User: What surface does this nanobody cover on its target, a DUF1934 domain-containing protein from Paenibacillus?

Target: MSVWSPVKLQIHSVADGEKVNQQVVGEALRKGNALYIRYVEEEQLPGSEPIRNTVKITDHSVKLIRHGGVESEQTFEQGKRLPGFYRSPYSSFALSTDTKELSLSLSNLSGKISFSYDLYVFEEQSGQLSISIEIQEDQ

Starting binder: QVQLVESGGGLVQPGGSLRLSCAASRSLNGAFAVGWYRQAPGKERESVASHRSGGSPEYADSVKGRFTISRDNAKNTVYLQMNSLKPEDTAVYYCTTFDLLIQFESWGQGTQVTVSS

Expert: It covers mostly strands, plus neighbouring loops, largely through CDR3. Numbering runs sequentially along each chain, without an antibody scheme. All structures and outcomes here are model predictions, untested by experiment.

User: Tell me whether the binder swaps Leu101Ile and Phe104Ser, both in CDR3, leave binding better or worse.

Expert: Neither; predicted binding is about equal. Ile101 keeps leucine's contacts with target Ser13 to Ala15 and Glu18 to Val20. Ser104 trades phenylalanine's packing for a hydrogen bond to target Arg66. The starting design stays.

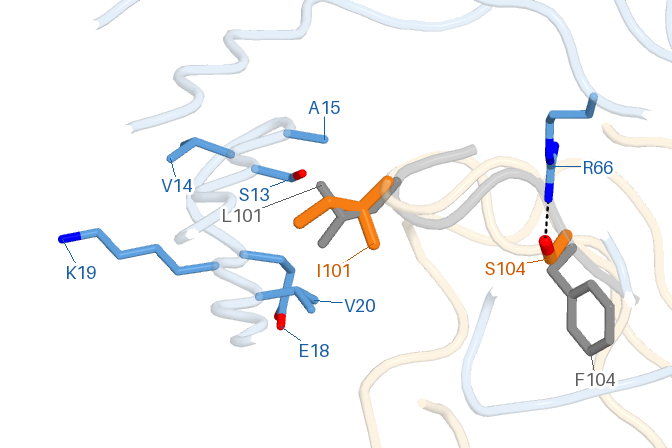
Leu101Ile and Phe104Ser near target Ala15, Val20 and Arg66, with old side chains gray, new ones orange and target residues blue. Throughout, dashed lines are the polar contacts of just the one model drawn; the description keeps to bonds found in a majority of the models.

User: Do Ala33Gln in CDR1 and Gln103Val in CDR3 make it a better binder?

Expert: Yes, the predictions say so. Gln33 reaches target Phe93, where alanine has no steady contact. Val103 gives up hydrogen bonds to target Gln74 and Tyr117 but keeps the backbone bond to Arg66. Neither swap can be credited alone, and both enter the running best.

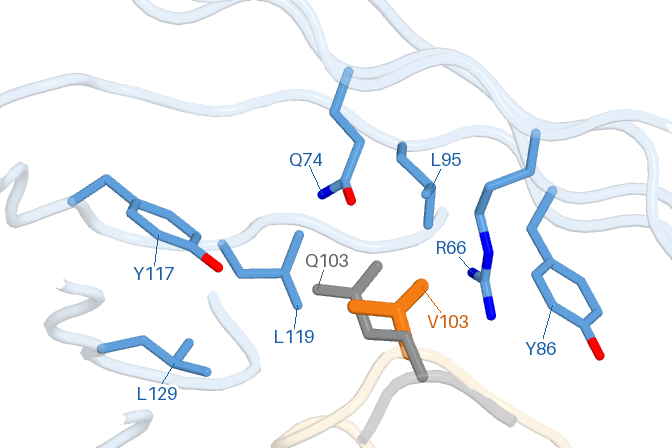
Gln103Val among target Arg66, Gln74 and Tyr117.

User: After Gly30Glu in CDR1 and Glu105Leu in CDR3, how well does it bind?

Expert: Far less well, as modelled, so both are dropped. Position 30 makes no steady contact either way. Leu105 lies against target Tyr86 and Phe93 but cannot make glutamate's side-chain hydrogen bonds to Tyr86, Ser88 and Ser91. That loss is the likelier cause, though the pairing leaves it uncertain.

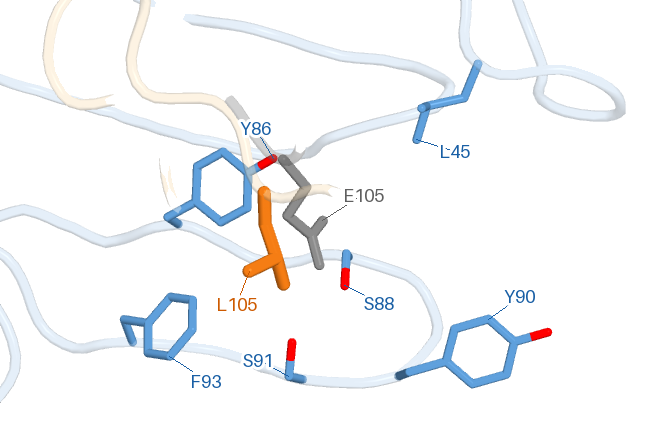
Glu105Leu beside target Tyr86, Ser88, Ser91 and Phe93.

User: Does Arg26Lys in CDR1 reduce affinity?

Expert: Yes, predicted affinity falls. Arginine rests against target Glu18 and Val20, while lysine finds no steady partner. Both are positive, so arginine's reach and flat tip may be what counts. Arg26 stays.

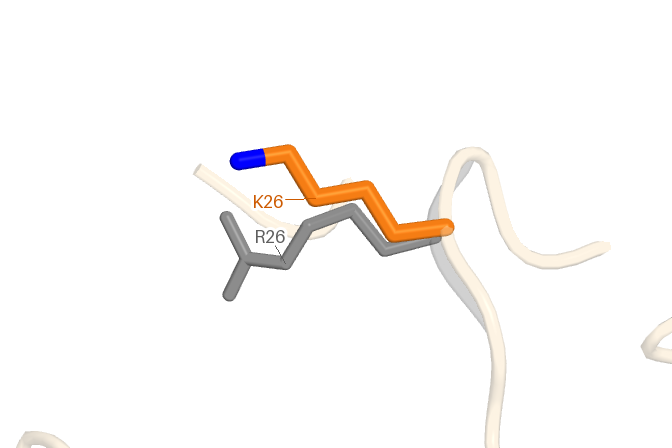
Arg26Lys, with the old binder laid onto the new pose.

User: Does Val103Trp improve complementarity at the interface?

Expert: No, computed binding worsens sharply. Tryptophan keeps the backbone bond to target Arg66 and adds contact with Gln74, Leu95 and Leu119, but binder Leu101 loses target Lys19 and binder Phe104 loses target Val70. The bulky ring probably shifts the loop. Valine remains.

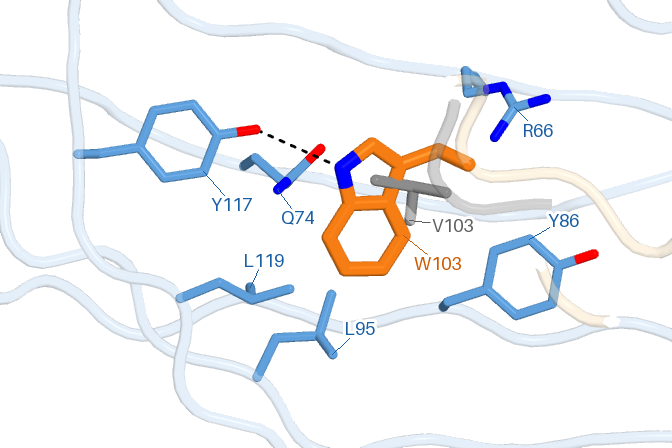
Val103Trp among target Arg66, Gln74, Leu95 and Leu119.

User: Is Gly55Arg in CDR2 an upgrade over the running best?

Expert: No, it's a predicted sideways move and is not kept. Glycine has no steady contact, whereas arginine forms a salt bridge with target Glu124. Such pairs often gain little when water competes for the charges, which may apply here.

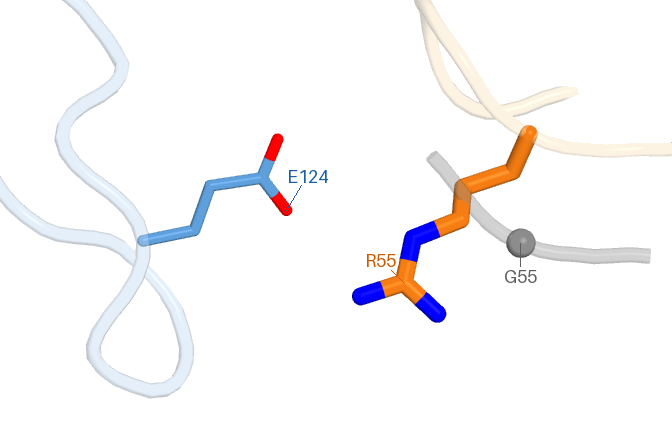
Gly55Arg and target Glu124.

User: Tell me whether Val103Leu binds better or worse than the running best.

Expert: Neither; modelled binding is about level. Leucine retains the backbone bond to target Arg66 and also touches Gln74 and Leu95. The site seems to have room for a somewhat larger aliphatic group without rewarding it, so valine stays.

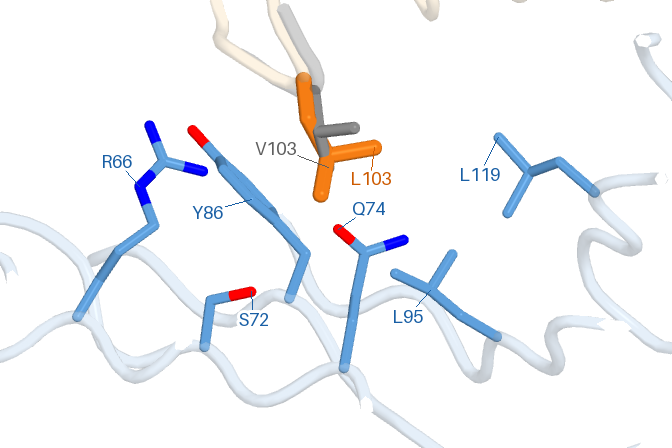
Val103Leu near target Arg66, Gln74 and Leu95.

User: Does Gln33Trp make it a better binder?

Expert: No, a worse one by prediction. Both residues lie against target Phe93, so the ring adds no partner, and binder Trp107 in the framework loses target Pro46. The extra bulk may nudge the binder out of position. Gln33 is retained.

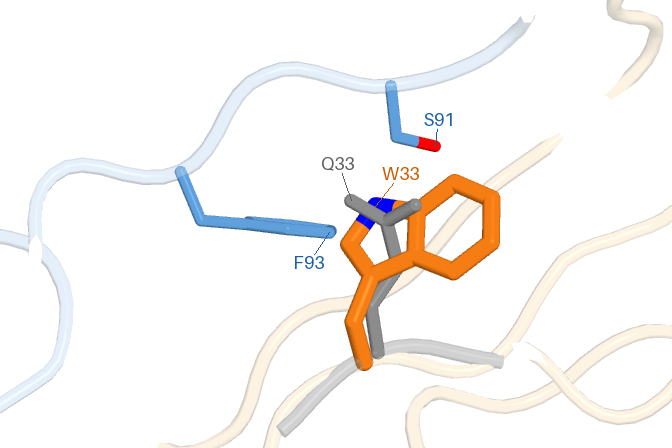
Gln33Trp beside target Ser91 and Phe93.

User: After Phe104Gly, how well does it bind?

Expert: The prediction is better than before, making this the running best. Phenylalanine contacts target Glu43, Gln44, Leu45, Ile51 and Val70, while glycine only grazes Arg66 and Tyr86. Binder Glu105 now reaches target Leu45. Removing the ring may let CDR3 settle more comfortably, though the contacts alone do not explain the gain.

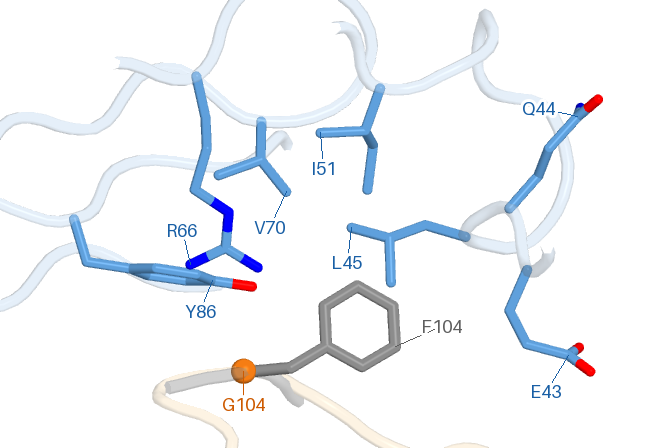
Phe104Gly near target Glu43, Leu45, Ile51 and Val70.

User: Does Glu105Gln reduce affinity?

Expert: Yes, expected affinity drops steeply. Glutamine keeps a hydrogen bond to target Ser91 but loses those to Tyr86 and Ser88, along with the packing on Leu45 and Tyr86. The two side chains are similar in size, which suggests this cluster of hydroxyls favors a charged carboxylate as its acceptor. Glutamate stays.

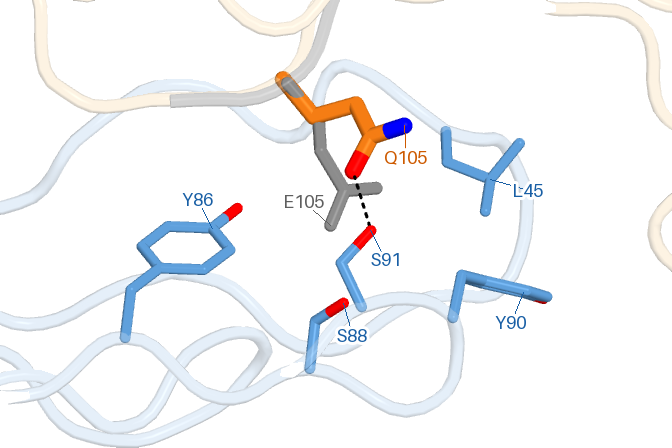
Glu105Gln among target Tyr86, Ser88 and Ser91.

User: Does Gly30Leu improve complementarity?

Expert: Yes, predicted binding improves, and the swap joins the running best. Where glycine has no steady contact, leucine settles against target Ala15 and Glu18, probably covering their nonpolar carbons. The gain comes even though binder Glu105 loses its bond to target Ser91.

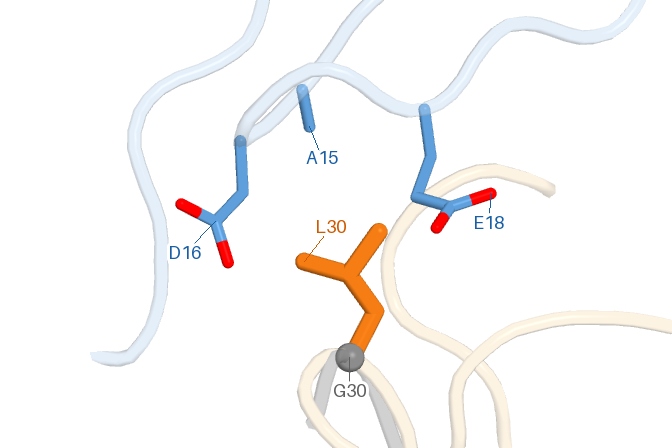
Gly30Leu beside target Ala15, Asp16 and Glu18.

User: Is Glu105Ile an upgrade over the running best?

Expert: No, it's a modelled downgrade and is discarded. Isoleucine keeps the backbone bond to target Tyr86 and touches Tyr86 and Phe93, but the side-chain bonds to Tyr86 and Ser88 disappear. Nonpolar contact apparently cannot replace them.

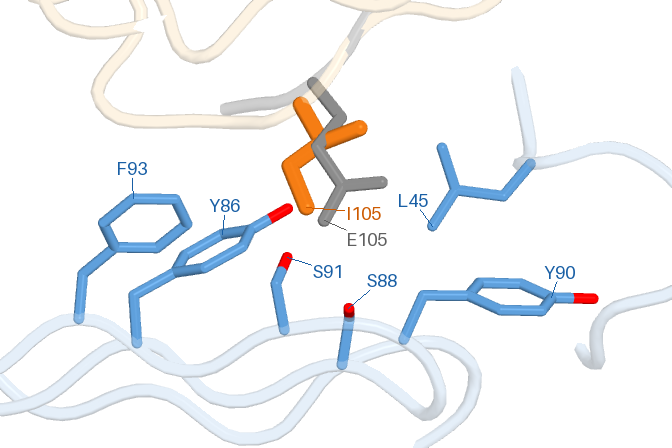
Glu105Ile near target Tyr86, Ser88 and Phe93.

User: Tell me whether Gly104Asn leaves binding better or worse.

Expert: Neither; the predictions are about equal, so glycine stays. Asparagine turns a glancing contact with target Tyr86 into a hydrogen bond, and binder Glu105 regains target Ser91. A small polar residue seems to fit, although the added bonds bring no evident benefit.

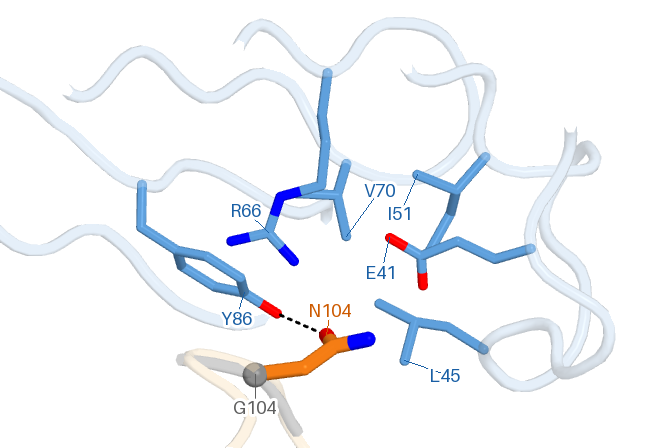
Gly104Asn near target Arg66 and Tyr86.

User: Does Leu100Val in CDR3 make it a better binder?

Expert: No, computed binding is about the same. Valine meets target Leu119 and Ser126 just as leucine does, so either hydrophobic side chain seems sufficient. Binder Ser53 also gains a hydrogen bond to target Glu124. Leu100 remains.

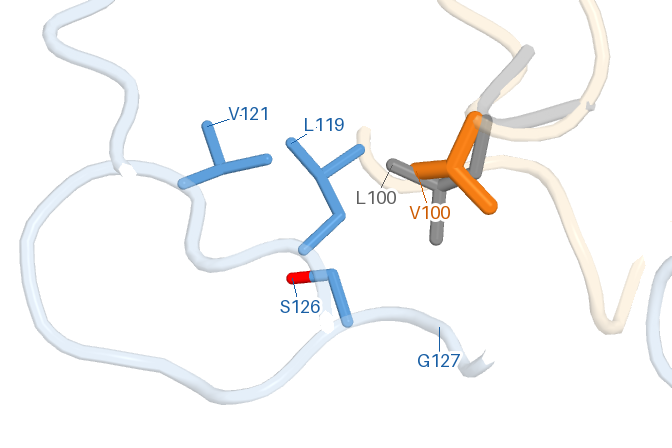
Leu100Val against target Leu119 and Ser126.

User: After Phe98Arg and Ile102Phe, both in CDR3, how well does it bind?

Expert: Far less well, according to the predictions, and neither is kept. Arg98 hydrogen-bonds to target Ser91 and still touches Phe93, but loses phenylalanine's packing on Tyr86. Ile102 only brushes target Val20 and Arg66, whereas Phe102 reaches Leu64 and Ile131 and makes a backbone bond to Arg66. Binder Phe32 and Arg52 lose target Phe122, though Arg52 gains polar contacts. A charge among aromatics or a displaced loop could be responsible; this candidate cannot separate them.

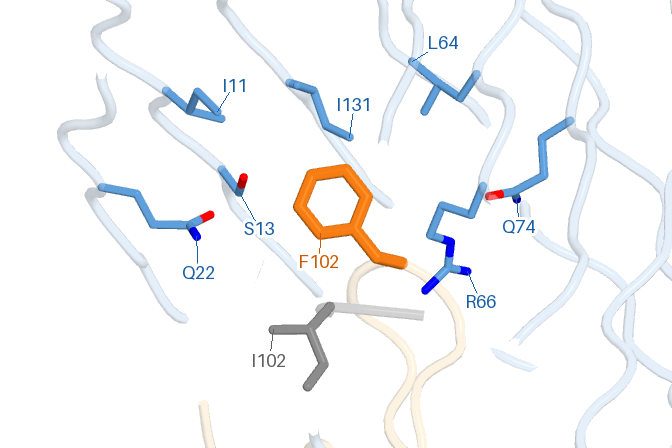
Ile102Phe among target Leu64, Arg66 and Ile131.

User: Does Ile102Thr reduce affinity?

Expert: No, predicted affinity is essentially unchanged. Both residues just skim target Val20 and Arg66, so a polar group of similar shape appears to cost little. Isoleucine stays.

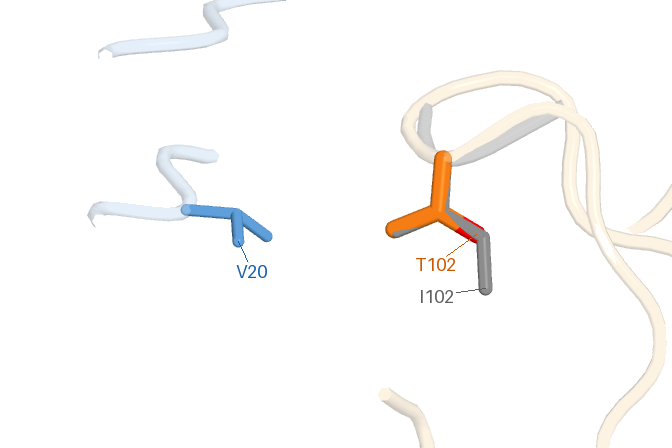
Ile102Thr beside target Val20.

User: Which design is best overall?

Expert: The one carrying Gly30Leu, Ala33Gln, Gln103Val and Phe104Gly. Its predicted binding is far better than the starting design's, and its interface is modelled with confidence.

Final binder: QVQLVESGGGLVQPGGSLRLSCAASRSLNLAFQVGWYRQAPGKERESVASHRSGGSPEYADSVKGRFTISRDNAKNTVYLQMNSLKPEDTAVYYCTTFDLLIVGESWGQGTQVTVSS

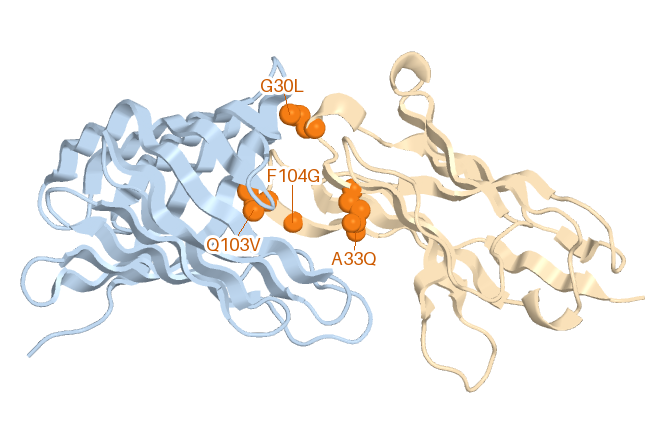
The final complex, with the target pale blue, the binder pale orange and the changed side chains as orange spheres.

User: What does this target want from a binder?

Expert: The predictions most clearly favor glutamate at binder position 105, hydrogen-bonded to target Tyr86 and Ser88. Around it, they favor nonpolar coverage: binder Leu30 on target Ala15 and Glu18, leucine or valine at 100 on target Leu119, and Leu101 across the strands bearing target Val14 and Val20. Binder Phe32 and Phe98 meet target Phe93, while binder Tyr37 and Trp107 meet target Tyr90, though none of these aromatics is varied alone.

They also favor binder Arg26 over lysine, valine or leucine at 103 with its backbone bonded to target Arg66, and glycine or asparagine at 104. They argue against replacing Glu105, putting tryptophan at 33 or 103, keeping phenylalanine at 104, or combining Arg98 with Phe102.